Biochemist: The target is the CRISPR-associated endoribonuclease Cas2 from Bacillaceae: MRSEMLQRKYYLICYDIENTKKRNKLAKWLLNYGIRVQKSVFEAYLSERDLEEMMQGAKPFIENGDSLRVYELTSEAYRNKRVIGEQLDYLPWENVII

The starting antibody Fv is: VH: QVQLKESGPGLVAPSQSLSITCTVSGFSLNQIDVHWVRQPPGKGLEWLGMMKFFNKKYYNSALKSRLSISKDNSKSQVFLKMNSLQTDDTAMYYCASDLNGDDYLVDYWGQGTSVTVSS VL: DIVMTQSPSSLAMSVGQKVTMNCKSSQSLYSSTYNANLLAWYQQKPGQSPKLLIYFASNRFSGVPDRFIGSGSGTDFTLTISSVEAEDLADYFCQQSVSSSATFGGGTKVEIK

In silico complex, binder last:
Amino acid sequence: MRSEMLQRKYYLICYDIENTKKRNKLAKWLLNYGIRVQKSVFEAYLSERDLEEMMQGAKPFIENGDSLRVYELTSEAYRNKRVIGEQLDYLPWENVII
Amino acid sequence: QVQLKESGPGLVAPSQSLSITCTVSGFSLNQIDVHWVRQPPGKGLEWLGMMKFFNKKYYNSALKSRLSISKDNSKSQVFLKMNSLQTDDTAMYYCASDLNGDDYLVDYWGQGTSVTVSS
Amino acid sequence: DIVMTQSPSSLAMSVGQKVTMNCKSSQSLYSSTYNANLLAWYQQKPGQSPKLLIYFASNRFSGVPDRFIGSGSGTDFTLTISSVEAEDLADYFCQQSVSSSATFGGGTKVEIK
């Protein structure tokens, strides 16, 4: 089996983008990598390489005053999240067993 | 363990389109990346592209205009389409998987399906 | 695209001999992201699909015998079979995974005398 360096990790991706057109393009770009859980929040399960590609492709949509933040989550933190209101029933990567 | 099996047309006429199906068992397509690689008779390996378990696709830059990769999660199938076939597209076509790995490292390979392009 | 060049194109060895084959890339395969050279080796026995032998230039994949040794860095890489066995009759391919358009070397055919 390959090394732990290749292992995928959970990420929380949050952004605050002023320009509506660029914000919509960023969201479409992020759909290549994860699922949209709130208007400006995505969850993703990515290798380090996929994460870097995602971040590089996001740069053109970030202007002065805008931000995109990425938080790495442990599997425990991700699994134990709590939701009030509408929640997603399907998380396609949650049951990966290798 | 993951198993992959290719199914294709065998013989195809020049200028027509190729469609190959990779059927995956042992893992969900939502959990693995699938690569396509071909090997002309007596020659080396040529990477064609890949489908990430999320929706991102990558293609060999020299062949990109002729290639399309798609999947059907409910059938556990990944599809390769190649347009405008010529005789030099004759090859063994493989699908291969990357389980929890780098986008381009392939852990497990299908048996391959032979495609001959001739008139 | 990164060009991968393998040498020699073929070789023949007796059982027990040391086999060495080389792979050169047109660009460095070092990735600071992984702190590793993104170079893999595959073995393809006659009539069979390829199988992964070595990843990150020197790490043996699960189930690969200790006689298979990957080494090198940057643009120059070597696969060594320390004491070749009859079952090692195969084509061997290197592959870079630094770019999104991955490429394979042309292969080295190993024959057993």

All structures and shifts in binding discussed here are computed, and none has been checked by experiment.

What does H:G101→P/L:Y34→F do, numbering each chain sequentially and leaving target residues unprefixed?

Structural biologist: Predicted affinity is lower than for the starting design, our reference. Proline stiffens CDR-H3 and phenylalanine removes a CDR-L1 hydroxyl, but neither design docks reliably, so contacts cannot explain the result.

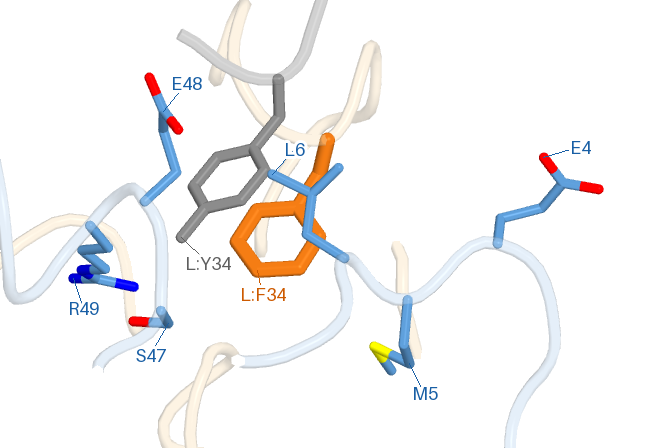
L:Y34→F near L6 and R49, with the old side chain gray, the new one orange and target residues blue. Dashes in these pictures mark polar contacts in a single prediction; a bond that most other predictions lack is treated as absent in the text.

Biochemist: And H:Y104→E/L:S100→G?

Structural biologist: It is computed to be unfavorable. CDR-H3 trades a ring for an acid and CDR-L3 gains flexibility, with no dependable complex to interpret.

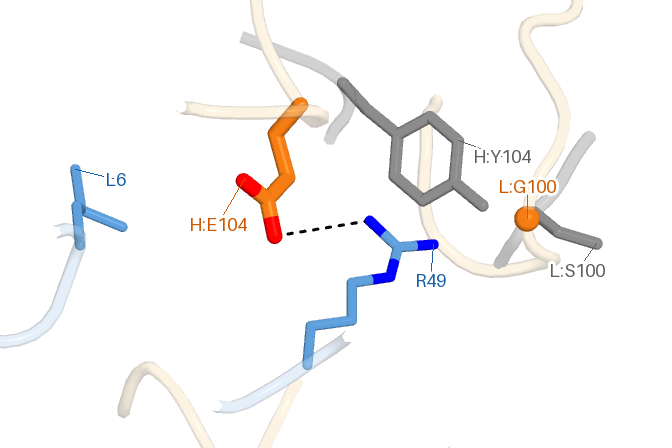
H:Y104→E/L:S100→G near L6 and R49.

Biochemist: What about H:G101→D/L:Y34→W?

Structural biologist: Predicted affinity is lower. Adding charge to CDR-H3 and a larger ring to CDR-L1 leaves the binding mode unresolved.

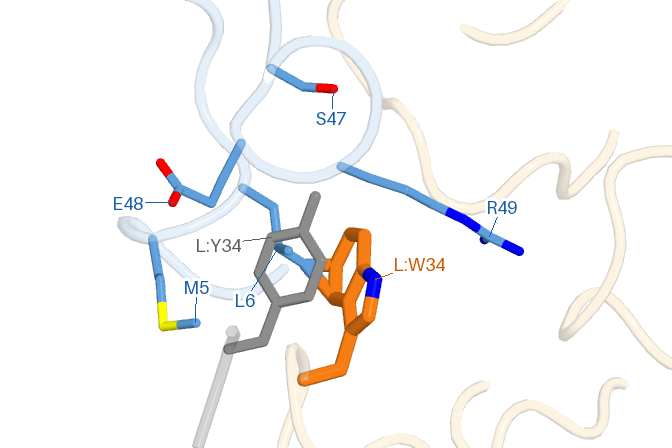
L:Y34→W beside M5, L6 and R49.

Biochemist: How does H:F54→L/L:N35→A fare?

Structural biologist: Predicted affinity is essentially unchanged, so the reference stays. Side chains shrink in CDR-H2 and CDR-L1, and the antibody's placement remains uncertain.

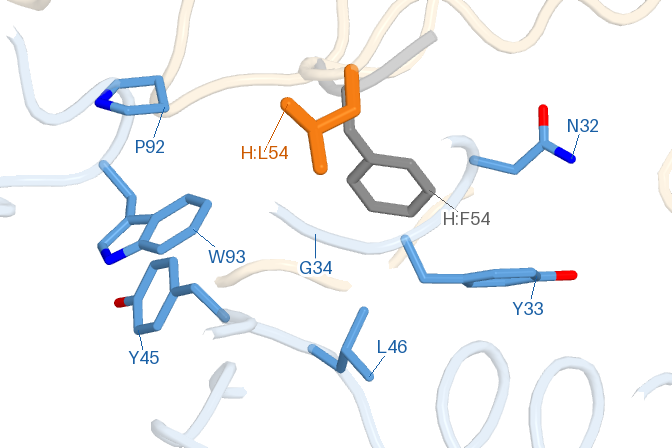
H:F54→L near N32, Y33 and L46.

Biochemist: And H:K56→S/L:V98→W?

Structural biologist: This candidate is computed to be unfavorable. CDR-H2 loses a positive charge and CDR-L3 gains bulk, but there are no trustworthy contacts to say which matters.

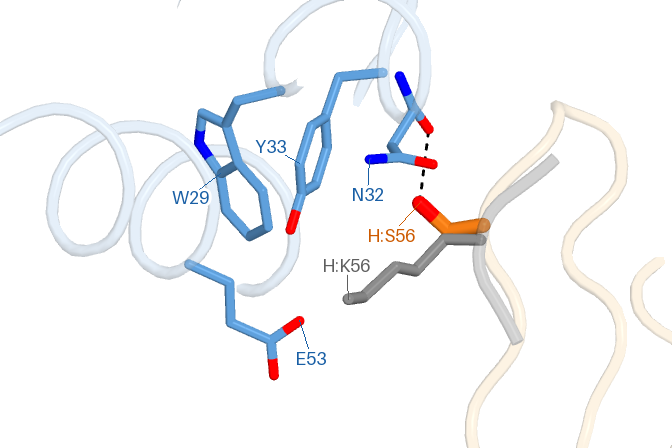
H:K56→S near W29, N32 and Y33.

Biochemist: What about H:N55→Q/L:Y34→F?

Structural biologist: Predicted affinity is much higher, and this becomes the reference. A defined interface appears: H:Q55 in CDR-H2 rests against N32, and their backbones share a hydrogen bond. L:F34 in CDR-L1 lies against L6 and R49.

Glutamine's extra reach may help seat its loop, while phenylalanine suits leucine and arginine's aliphatic stem. Neither replacement can claim the gain alone, and the same phenylalanine was part of an unfavorable pair with H:G101→P.

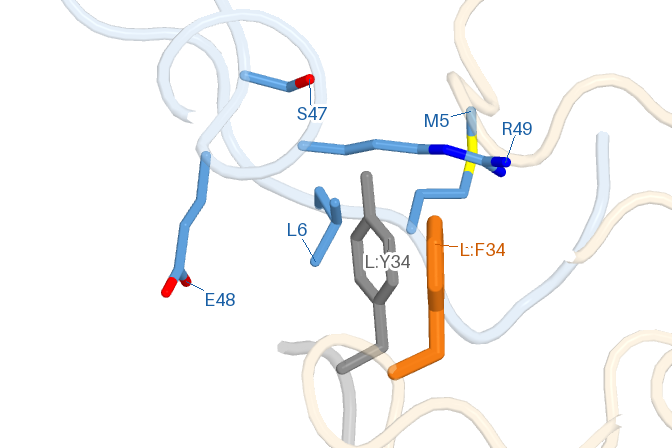
L:Y34→F beside L6, S47 and R49.

Biochemist: From that reference, what does H:F27→M/L:Y55→H do?

Structural biologist: It is computed to be strongly unfavorable, and the docking becomes unreliable. H:F27 in CDR-H1 only grazes I98, whereas framework L:Y55 leans on R2 and hydrogen-bonds to S3, including its backbone. Histidine may be too short for that job, though its effect is not isolated.

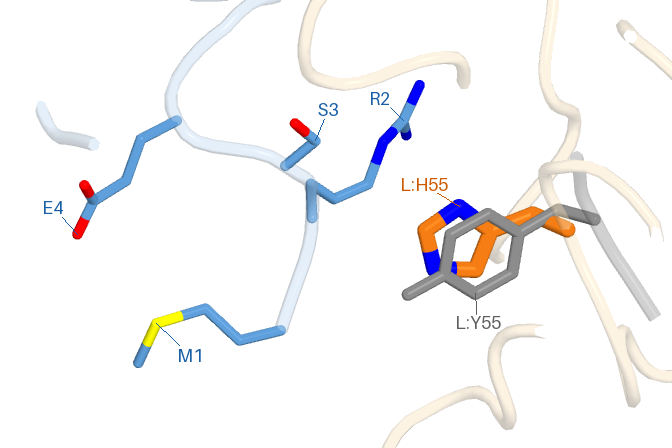
L:Y55→H near R2, S3 and E4.

Biochemist: And H:F54→T/L:V98→Y?

Structural biologist: Predicted affinity is far lower, with no clear binding mode. In the reference, H:F54 nestles against Y33, L46 and D50, a surface that small, polar threonine probably cannot cover. L:V98 hydrogen-bonds to R49 through its backbone, so tyrosine adds bulk that this bond does not need.

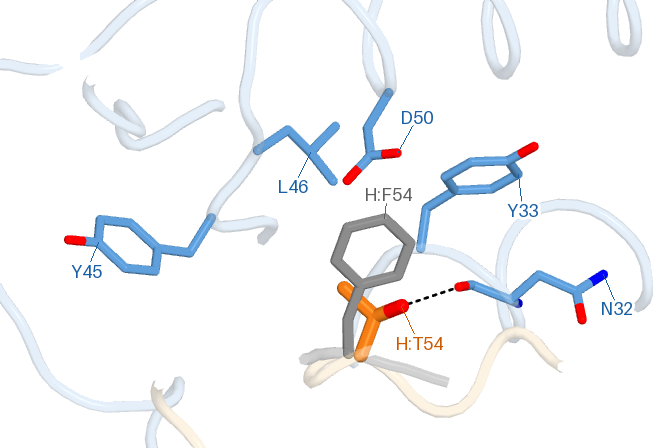
H:F54→T near Y33, L46 and D50.

Biochemist: How about H:D98→L/L:S100→A?

Structural biologist: The pair is computed to be very unfavorable and has no settled placement. H:D98 in CDR-H3 forms a salt bridge with R2, which leucine cannot do. L:S100 merely brushes R49 and E53, making the missing charge the likelier cause.

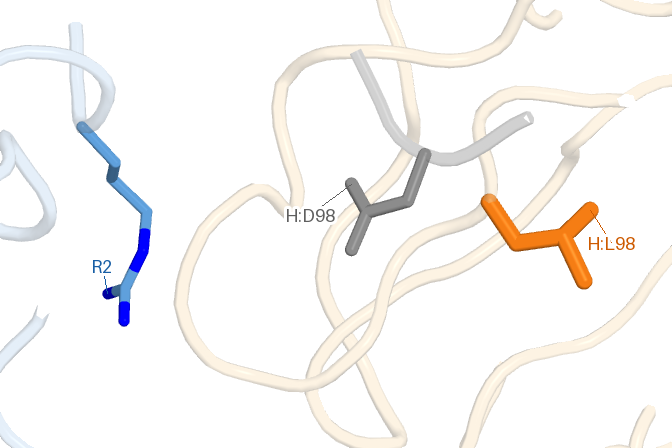
H:D98→L beside R2.

Biochemist: What happens with H:D103→S/H:L105→T?

Structural biologist: Predicted affinity is much lower, and the new contacts are uncertain. Within CDR-H3, H:D103 makes another salt bridge to R2 and a backbone hydrogen bond to R49, while H:L105 only skims R2. Again, removing an acid beside that arginine is a plausible cost.

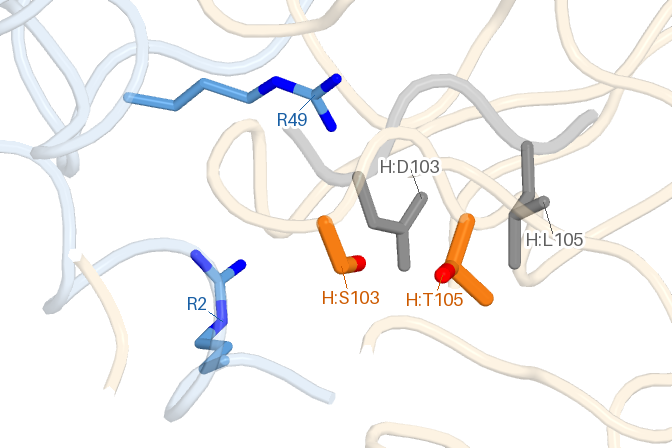
H:D103→S/H:L105→T near R2 and R49.

Biochemist: And H:G26→I/H:F53→W?

Structural biologist: That is computed to be strongly unfavorable, leaving no reliable complex. H:F53 in CDR-H2 fits against R8 and Y45, where tryptophan may be too large. H:G26 has no persistent target contact, but a branched residue there could distort CDR-H1.

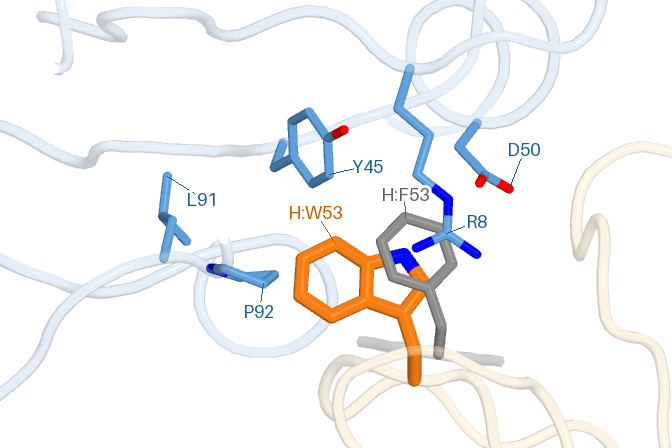
H:F53→W near R8, Y45 and D50.

Biochemist: What about H:Q31→V/L:Y55→E?

Structural biologist: Predicted affinity is far lower. In CDR-H1, H:V31 keeps glutamine's backbone hydrogen bond to R8 and its contact with V96. L:E55, however, loses tyrosine's hold on R2 and S3 and finds no steady partner. That points to the light-chain replacement, and suggests that an acid near R2 cannot simply stand in for the ring and hydroxyl.

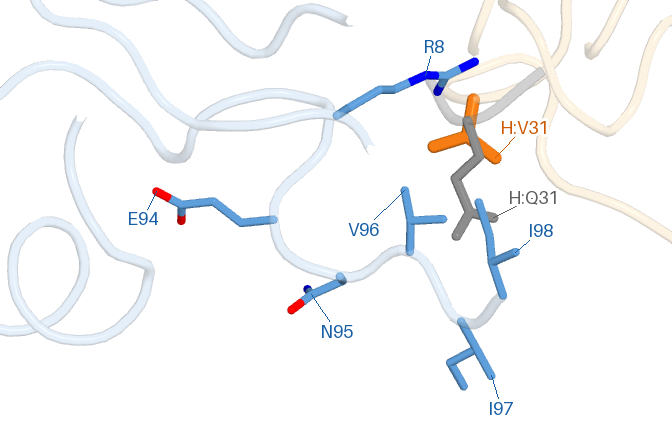
H:Q31→V near R8 and V96.

Biochemist: How does H:Q31→W/H:F53→E fare?

Structural biologist: It is computed to be very unfavorable, and the antibody cannot be placed with confidence. Tryptophan may crowd the space that H:Q31 occupies by R8 and V96, while glutamate removes the ring lying against R8 and Y45.

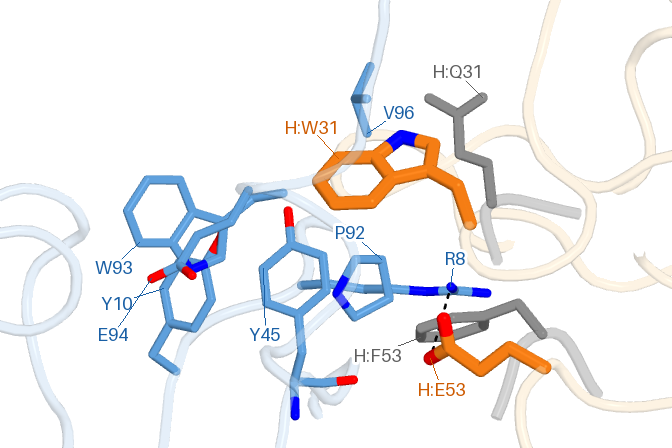
H:Q31→W/H:F53→E near R8, Y45 and V96.

Biochemist: And H:Q31→D/H:F53→Y?

Structural biologist: Predicted affinity is higher, and this candidate becomes the reference. H:D31 retains the backbone bond to R8 but gives up V96. H:Y53 still lies against R8, exchanges contact with Y45 for D50, and hydrogen-bonds to D50 and the S47 backbone.

Elsewhere, H:M51 now touches I98 and H:Q55 hydrogen-bonds to the L31 and G34 backbones, although H:D102 loses a salt bridge with R8. Keeping the ring while adding a hydroxyl seems to suit this partly polar site, but the two replacements are not separated.

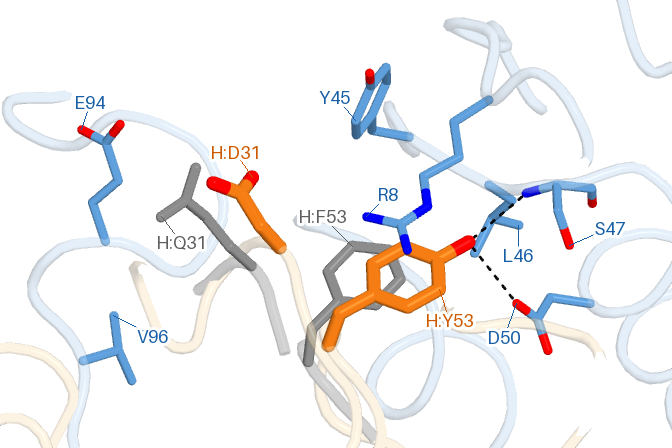
H:Q31→D/H:F53→Y near R8, S47, D50 and V96.

Biochemist: From there, what does H:K56→A/H:G101→P do?

Structural biologist: Predicted affinity is much lower. H:A56 keeps its backbone bond and contact with N32, but loses lysine's packing against W29 and Y33. H:P101 grazes M5 and R8, where glycine grazes R8 and D50.

New hydrogen bonds link H:Y58 to Y33 and H:D102 to the L6 backbone, yet H:M51 and H:Q55 stop packing against I98, as does H:Y53 against D50. Lysine's long chain may be needed along the aromatic rings, though proline could also reshape CDR-H3.

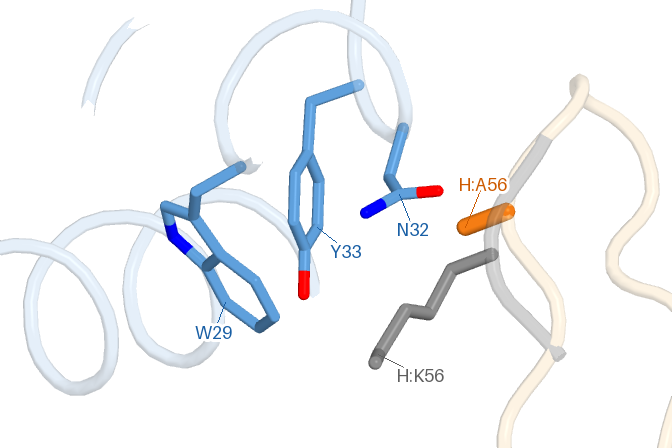
H:K56→A near W29, N32 and Y33.

Biochemist: What about H:Y53→S/H:D102→W?

Structural biologist: It is computed to be strongly unfavorable, with no dependable docking. Serine lacks the ring and reach that H:Y53 uses at R8, S47 and D50. H:D102 touches L6 and hydrogen-bonds to S47 and, through its backbone, R49. Tryptophan would remove its like-charge encounter with D50, but may not fit there.

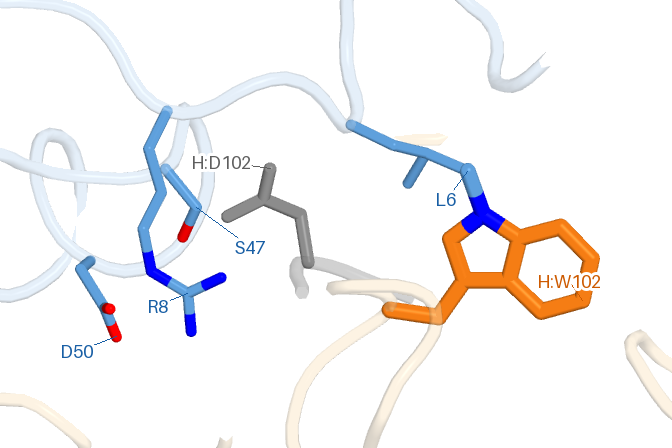
H:D102→W near L6, S47 and D50.

Biochemist: Which design comes out best overall?

Structural biologist: The one carrying H:Q31→D/H:F53→Y/H:N55→Q/L:Y34→F. Its predicted affinity is much higher than the starting design's, and its interface is modelled with moderate confidence. Its sequence is: VH: QVQLKESGPGLVAPSQSLSITCTVSGFSLNDIDVHWVRQPPGKGLEWLGMMKYFQKKYYNSALKSRLSISKDNSKSQVFLKMNSLQTDDTAMYYCASDLNGDDYLVDYWGQGTSVTVSS VL: DIVMTQSPSSLAMSVGQKVTMNCKSSQSLYSSTFNANLLAWYQQKPGQSPKLLIYFASNRFSGVPDRFIGSGSGTDFTLTISSVEAEDLADYFCQQSVSSSATFGGGTKVEIK

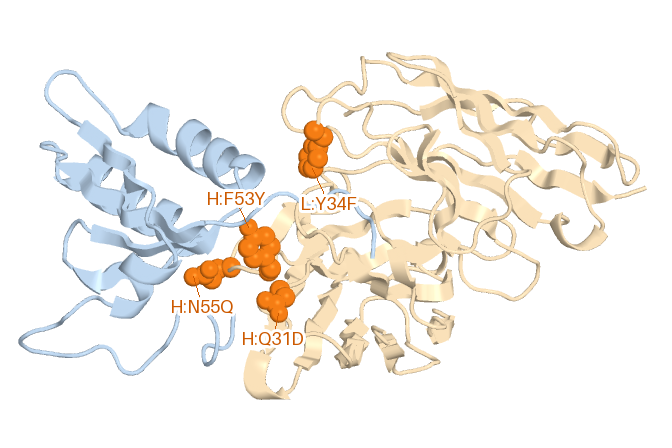
The whole final complex, with the target pale blue, the binder pale orange and side chains that differ from the start as orange spheres.

Biochemist: So what does this target want from a binder?

Structural biologist: The predictions favor a CDR-H2 that combines packing with hydrogen bonds: tyrosine at H:53 for R8, S47 and D50, an aromatic ring at H:54 for Y33 and L46, glutamine at H:55 for the backbone around N32, and a long side chain at H:56 for W29 and Y33.

They also favor surrounding R2 with the CDR-H3 acids H:D98, H:D103 and H:D107 and the ring of L:Y55, with L:F34 covering L6 and R49. H:31 holds R8 through its backbone with glutamine, valine or aspartate.

Since the replacements all come in pairs, the cautions are inferences: avoid neutralizing the acids at R2, shortening the side chains that pack, or putting tryptophan at H:31, H:53 or H:102.